A nanobody against an FMN-binding domain-containing protein

An exposed aromatic ring, bare backbone and a mixture of aliphatic and polar side chains ask different things of a binder. It has to cover the greasy surfaces while leaving the polar groups with partners, whether its own or water. That was the problem posed by this site on an FMN-binding domain-containing protein, approached here with a 118-residue nanobody. Every structure and every verdict on binding below came from computation on modeled interfaces, and none was measured.

Target sequence: MKKMLFILTFLINVLSFSALKNGIYSVEKKYDGNWSSFVKLTIKDGKIIGAQYDRRNQNGELFSMSQSSFRDVSLEISRNLVNTQNVNSVTGKDAKALSEFKELSNFLINKANNGEVGEFKM

Starting nanobody: QVQLVESGGGLVQAGGSLRLSCAASGSTSSIARMGWYRQAPGKERELVAAINVYVGLTYYADSVKGRFTISRDNAKNTVYLQMNSLKPEDTAVYYCAALDGKTETVYWGQGTQVTVSS

Structure prediction before any mutation:
Amino acid sequence: MKKMLFILTFLINVLSFSALKNGIYSVEKKYDGNWSSFVKLTIKDGKIIGAQYDRRNQNGELFSMSQSSFRDVSLEISRNLVNTQNVNSVTGKDAKALSEFKELSNFLINKANNGEVGEFKM
Amino acid sequence: QVQLVESGGGLVQAGGSLRLSCAASGSTSSIARMGWYRQAPGKERELVAAINVYVGLTYYADSVKGRFTISRDNAKNTVYLQMNSLKPEDTAVYYCAALDGKTETVYWGQGTQVTVSS
Repeated sequence: MKKMLFILTFLINVLSFSALKNGIYSVEKKYDGNWSSFVKLTIKDGKIIGAQYDRRNQNGELFSMSQSSFRDVSLEISRNLVNTQNVNSVTGKDAKALSEFKELSNFLINKANNGEVGEFKM
Repeated sequence: QVQLVESGGGLVQAGGSLRLSCAASGSTSSIARMGWYRQAPGKERELVAAINVYVGLTYYADSVKGRFTISRDNAKNTVYLQMNSLKPEDTAVYYCAALDGKTETVYWGQGTQVTVSS
């Protein structure tokens, strides 16, 4: 009984003060025409250890595979997030892509803060 | 092992301001979140504000939103709580807490008294 009470008290404190839950988080949002934008974040031990930003069509084809300028932007923004860990300080050349990336990444970071691992649609 | 040293508490009149500091030392490389709890006499300890060390996401209890600001100096492993527009109901012992993101251990400071007189 004391072990059960201690474990419950510890879990309550951890849940109310917990770090971002470990896991793979993704979100997609309709962009334009046949394309949807998505972000995937991998979170471990309170850190963003991986990030991917891209757009895909209904067949799952990636926009970055056919558009090299967008690929360069998406890689730059994603690497910048992993290096800085701060979504709102991320910079990039494409203001529209950057704004979209920040919106989707903040959505996922909030999900991670609430312990909601999964795939989401906005 | 992580040690947390708090400072900045004291007596202040209602409407005034205080800034609490919490310096973390020891094996701090795995600390993923830092924050402030408070406990008033006869009440349960409550989370007041928290910040994720790496991503910088902040949390505030509803009772302090717009009046309190948590911030962190990464170079000094120090977290601050700027408390503005203080009210008598803010009177409490304020505890710094740090969460090890790897082990999920929570470390606690000794507490610092904040007293707000009307």

Residues are numbered sequentially along each chain, without an antibody numbering scheme. In the starting model, the target's Phe17 lay among the nanobody's Arg33, Tyr37, Leu47, Ala50, Ala97, Leu99 and Val106. CDR2 covered a neighboring patch made of the target's Leu20, Lys47, Ile48, Gln85 and Asn113. Each variant carried one nanobody mutation and was compared with the working design, the best sequence up to that point.

Val55Ser, in CDR2, was predicted to be deleterious. The valine had rested against the target's Leu20 and Ile48, and the variant could not be placed reliably on the target. Serine offers less carbon and adds a hydroxyl, probably a poor exchange beside aliphatic side chains.

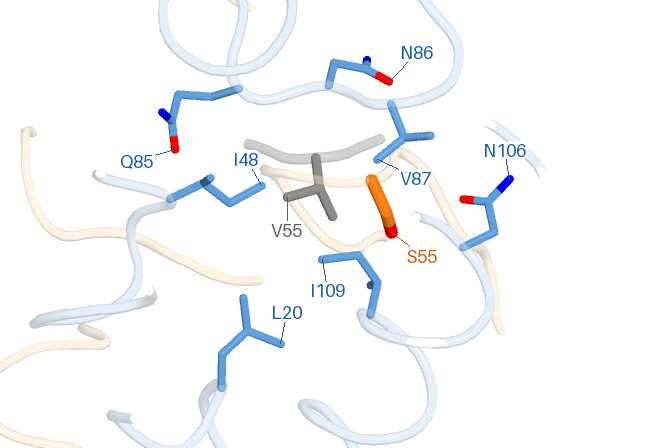
Val55Ser near the target's Leu20 and Ile48, with the old side chain gray, the new one orange and target residues blue. The close-ups each come from a single predicted structure, whose polar contacts are dashed; the text counts only contacts that most of the models share.

In CDR3, Leu99Gln was expected to hurt. Leucine had lain across the target's Phe17, Ser18 and Ala19, whereas glutamine gave no dependable model of the complex. Its amide may have been costly to strip of water next to the ring.

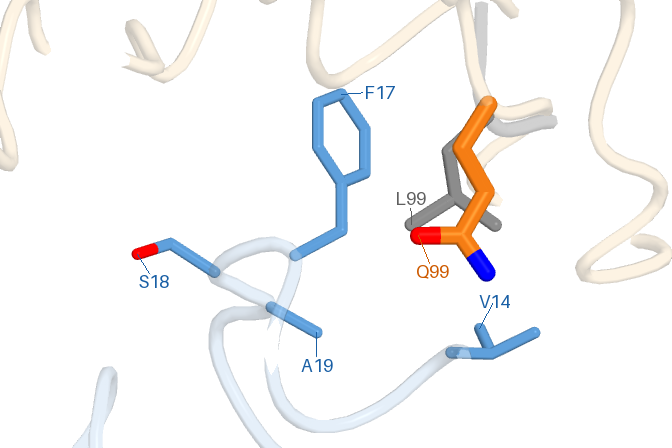
Leu99Gln with the target's Phe17, Ser18 and Ala19.

Leu99Val came out neutral in the prediction, although the nanobody shifted. The shorter valine only grazed the target's Val14. The nanobody's Ala97 and Val106 left Phe17, and its Arg33 lost a hydrogen bond to the Ser18 backbone. In exchange, Arg33 met Ala19, while framework residues Tyr37 and Arg45 reached the target's Val14 and Phe10. Gains and losses apparently balanced, and leucine was retained.

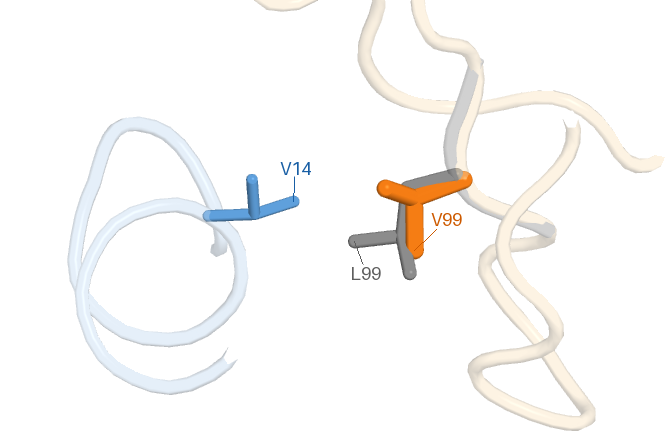
Leu99Val beside the target's Val14, with the old binder laid onto the new pose.

The CDR1 mutation Ala32Gly was predicted to be deleterious. Alanine had made only glancing contact with the target's Ala19, Asp45 and Gly46, which hardly explains why the variant's placement became uncertain. Glycine's extra backbone freedom may have loosened the loop.

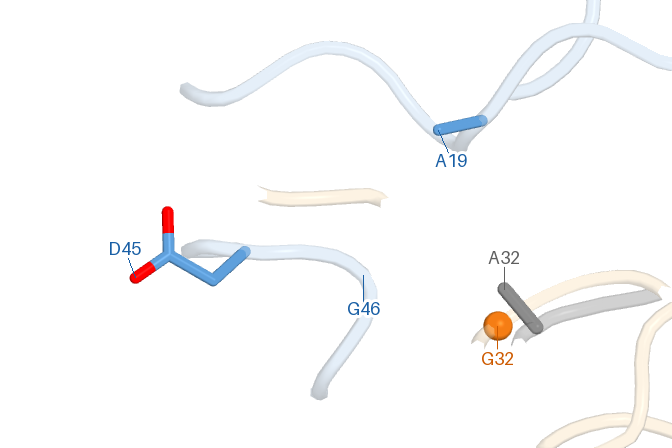
Ala32Gly near the target's Ala19, Asp45 and Gly46.

Leu99Pro was expected to hurt binding, and it produced no trustworthy complex. Proline is nonpolar, but its ring folds back onto the main chain, restricting it and removing an amide hydrogen. It probably could neither reproduce leucine's reach over the target's Phe17, Ser18 and Ala19 nor preserve the shape of CDR3.

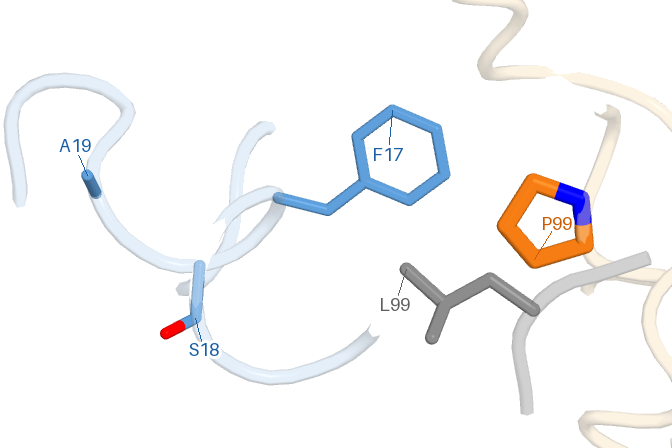
Leu99Pro alongside the target's Phe17, Ser18 and Ala19.

For Val55Thr, the predicted effect was deleterious. Threonine has nearly valine's shape, with a hydroxyl replacing one methyl, yet the packing against the target's Leu20 and Ile48 gave way to an uncertain pose. Together with the serine result, this suggested that polarity was a problem here even when size was maintained.

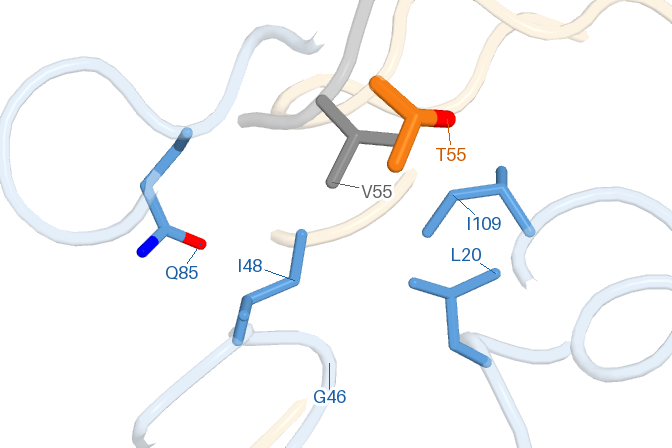
Val55Thr with the target's Leu20, Ile48 and Ile109.

Val106Asp, in CDR3, was also expected to hurt. Valine had formed part of the wall around the target's Phe17, and with aspartate no convincing arrangement emerged. A carboxylate is expensive to bury, and a phenyl ring offers it little compensation.

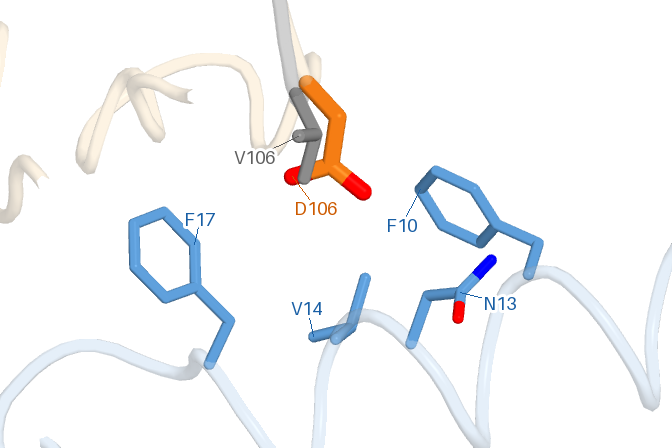
Val106Asp near the target's Val14 and Phe17, with the variant laid onto the earlier design's pose.

Arg33Lys, in CDR1, was predicted to be strongly beneficial. Like arginine, lysine lay against the target's Phe17 and hydrogen-bonded to the Ser18 backbone and to Asn113, so the contacts alone did not explain the gain. Perhaps a compact amine on a flexible chain fitted more easily than a broad, flat guanidinium. This variant became the working design.

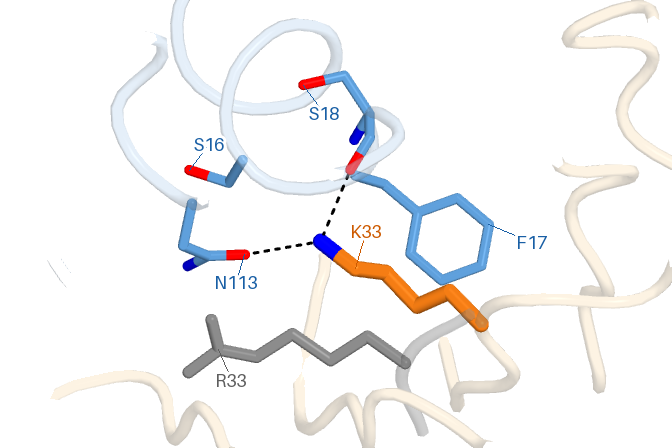
Arg33Lys with the target's Phe17, Ser18 and Asn113.

On that background, Leu99Ile was expected to help. Isoleucine kept the contacts with the target's Phe17 and Ser18 and gave up Ala19, while the nanobody's Lys33 gained packing against Ser18. Branching closer to the backbone may have improved the fit without sacrificing length, as valine had. Ile99 was carried forward with Lys33.

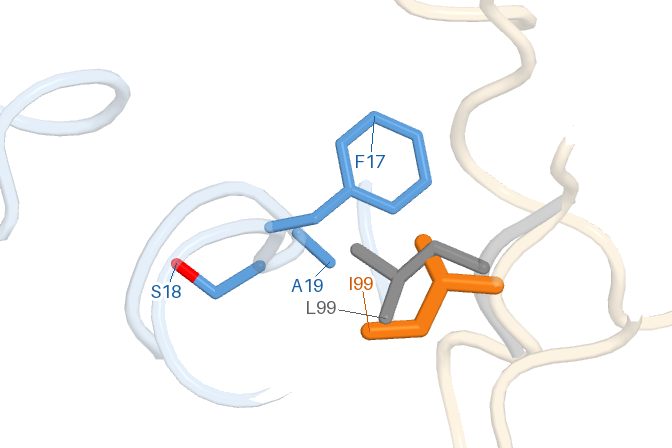
Leu99Ile beside the target's Phe17, Ser18 and Ala19, with the old binder laid onto the new pose.

Tyr54Thr, in CDR2, was predicted to be strongly deleterious. Tyrosine had leaned on the target's Lys47 and Gln85, and without it the complex was poorly defined. An aromatic ring can cover the carbon stems of such long polar residues, a surface that threonine was probably too short to reach.

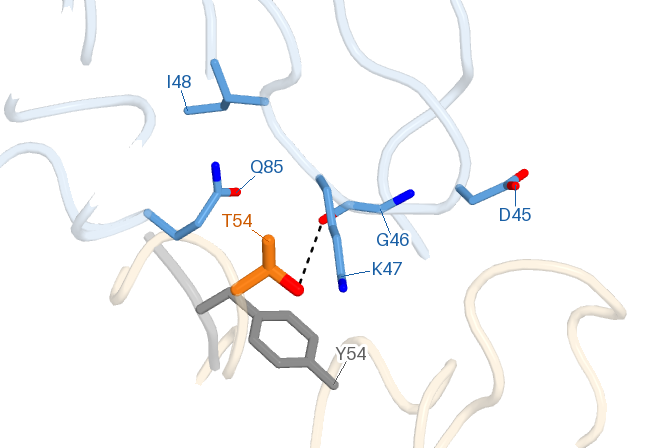
Tyr54Thr near the target's Lys47 and Gln85.

Lys33Leu was expected to hurt badly. Lysine had combined packing on the target's Phe17 and Ser18 with hydrogen bonds to the Ser18 backbone and Asn113, and the leucine variant found no credible placement. Leucine could supply hydrocarbon for the ring, but its side chain had no donor for those polar partners, the likely reason for the loss.

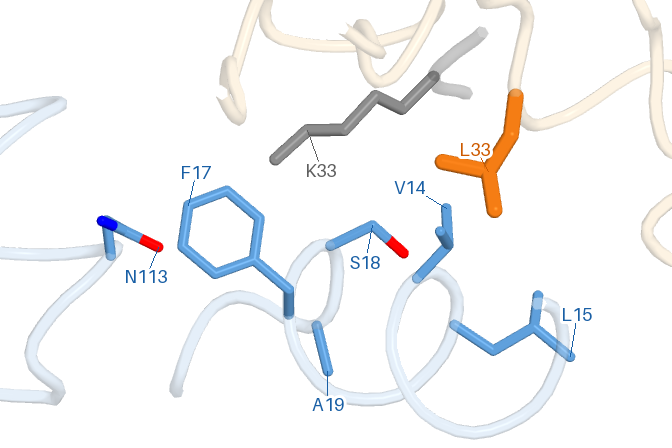
Lys33Leu with the target's Phe17, Ser18 and Asn113.

Val55Thr was then tried on the working design containing Lys33 and Ile99, and here it was predicted to be strongly deleterious. Again, replacing the valine that touched the target's Leu20 and Ile48 left the pose unresolved. The gains elsewhere had evidently not made a hydroxyl acceptable on this patch.

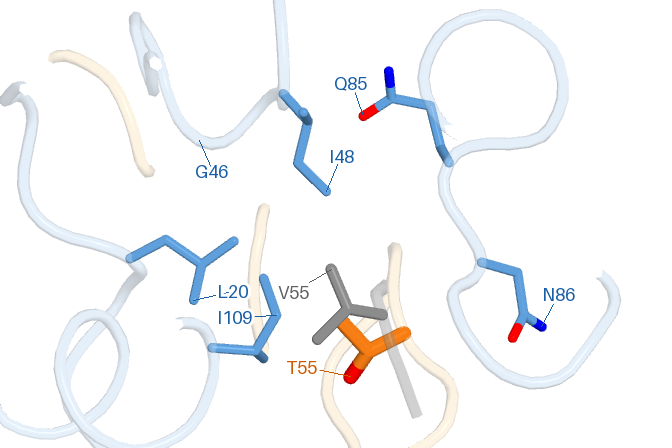
Val55Thr among the target's Leu20, Ile48 and Ile109.

In CDR3, Gly101Arg was expected to hurt considerably. Glycine had just brushed the target's Ala19 and Asp45. Arginine might in principle pair with that aspartate, but there was no reliable model to support a salt bridge. Its bulk may have crowded the edge of the interface.

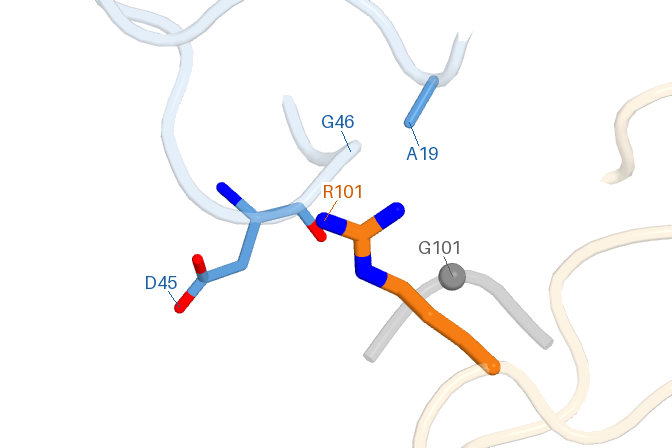
Gly101Arg near the target's Ala19, Asp45 and Gly46.

The CDR2 mutation Asn52Gln was predicted to be beneficial. In the working design, asparagine touched the target's Leu20 and hydrogen-bonded to Asn113. Glutamine kept both interactions, added packing on Ala19 and formed a hydrogen bond to the Ser18 backbone, plausibly thanks to its extra methylene. Nearby, the nanobody's Tyr54 gained contact with Gly46, its Leu57 left Asn110, and its Lys33 lost both the Ser18 packing and the bond to Asn113. Gln52 joined the working design.

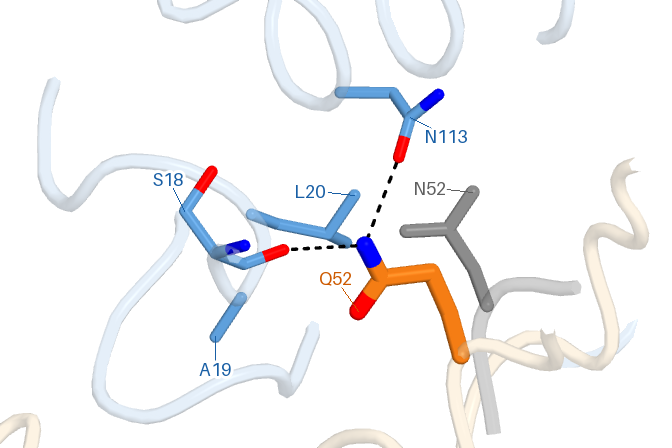
Asn52Gln with the target's Ser18, Ala19, Leu20 and Asn113.

Ala97Thr, in CDR3, was predicted to be neutral. Both residues sat against the target's Phe17, with no new partner for the hydroxyl. This part of the pocket seemed to tolerate a little more volume without rewarding it, and alanine stayed.

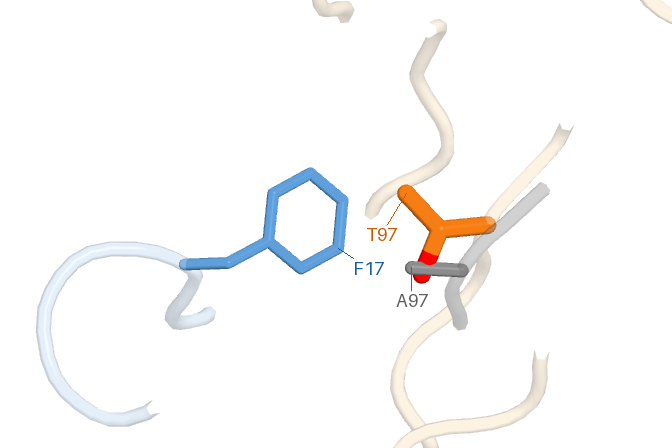
Ala97Thr beside the target's Phe17.

Leu57Ile, in CDR2, was expected to hurt. Leucine had rested on the target's helix at Ile109 and Asn113, and isoleucine touched both of these as well as Asn110. The contacts therefore did not account for the decline, though the different branching may have fitted the helix surface less comfortably.

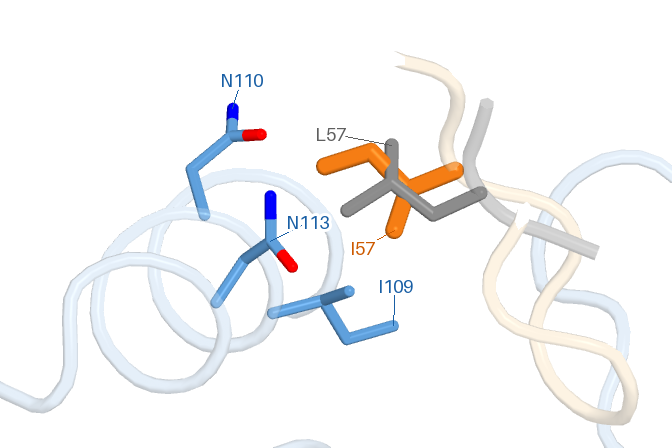
Leu57Ile against the target's Ile109, Asn110 and Asn113.

The prediction for Lys33Tyr was strongly deleterious. Lysine had still been lying along the target's Phe17 and bonding to the Ser18 backbone, whereas the tyrosine variant could not be positioned with any certainty. Tyrosine can donate a hydrogen bond, but it is rigid, bulky and uncharged, and probably could not deliver its hydroxyl to the same spot.

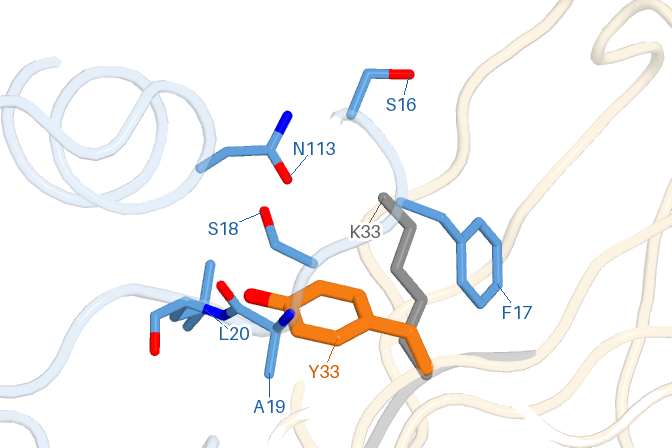
Lys33Tyr near the target's Phe17 and Ser18, with the variant laid onto the earlier design's pose.

Gly101Ser was expected neither to help nor to hurt. Serine turned glycine's faint touch on the target's Asp45 into fuller contact, and the nanobody's Lys33 regained its packing on Ser18. There seemed to be room for a small side chain here but no clear advantage, so glycine was kept.

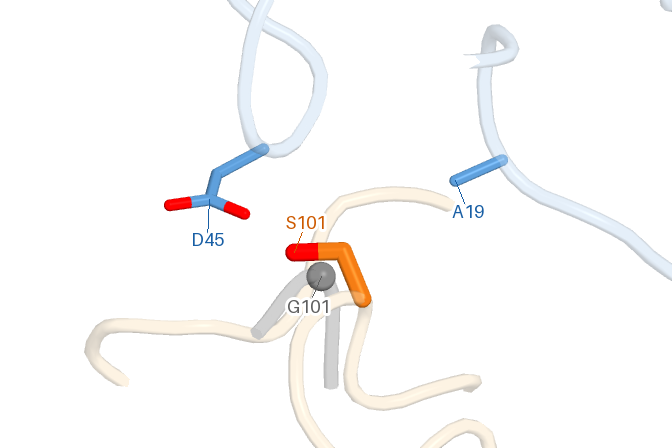
Gly101Ser with the target's Ala19 and Asp45.

Tyr54Arg was predicted to be strongly deleterious. Tyrosine had covered the target's Gly46, Lys47 and Gln85, of which arginine retained only Lys47, bringing like charges together. Since uncharged threonine had also fared badly, the shared cause was more likely the loss of the ring's broad surface, with repulsion a possible extra penalty.

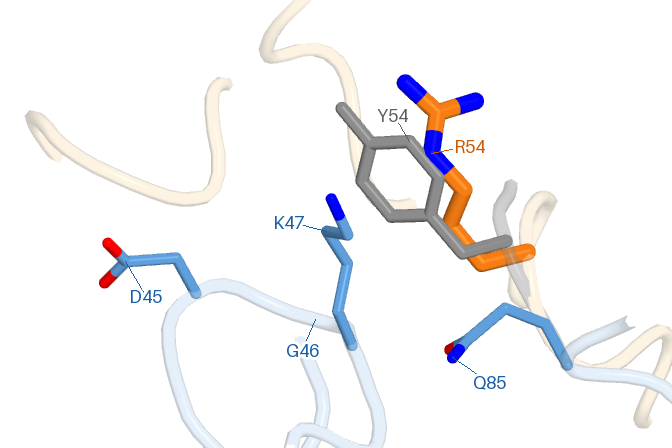
Tyr54Arg near the target's Gly46, Lys47 and Gln85.

The best design overall carried Arg33Lys, Leu99Ile and Asn52Gln. It was predicted to bind far better than the starting nanobody, and its interface was modeled with confidence.

Final nanobody: QVQLVESGGGLVQAGGSLRLSCAASGSTSSIAKMGWYRQAPGKERELVAAIQVYVGLTYYADSVKGRFTISRDNAKNTVYLQMNSLKPEDTAVYYCAAIDGKTETVYWGQGTQVTVSS

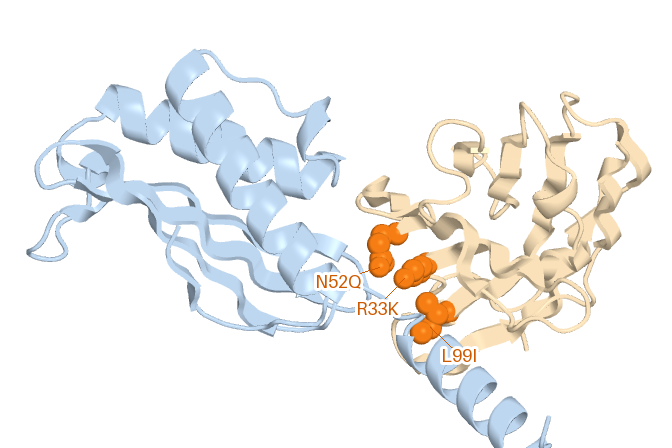
The whole final complex, with the target pale blue, the nanobody pale orange and the side chains that differ from the start as orange spheres.

The predictions favored a binder that enclosed the target's Phe17 in mostly nonpolar surface, supplied by Tyr37, Leu47, Ala97, Ile99, Val106 and the stem of Lys33. Isoleucine did best of the residues tried at position 99, and position 97 accepted alanine or threonine. Beside the ring, the target's Ser18 backbone and Asn113 called for flexible hydrogen-bonding side chains of suitable reach: lysine at 33 for Ser18, and glutamine at 52 for both.

In CDR2, the models preferred nonpolar valine at 55 against the target's Leu20 and Ile48, tyrosine at 54 across Gly46, Lys47 and Gln85, and leucine at 57 on Ile109 and Asn113. The nanobody's Tyr37, Glu44, Arg45 and Trp108 also met the target helix spanning Thr9 to Val14, and its Lys102 touched Asp45, although no variant tested these positions.

The changes to avoid, according to these predictions, were a hydroxyl at 55, a carboxylate at 106, glutamine or proline at 99, leucine or tyrosine at 33, isoleucine at 57, glycine at 32, a bulky arginine at 101 and loss of the ring at 54. Extra contact alone was an unreliable guide, and the favored mutations all kept a side chain's chemical character while adjusting its length or shape.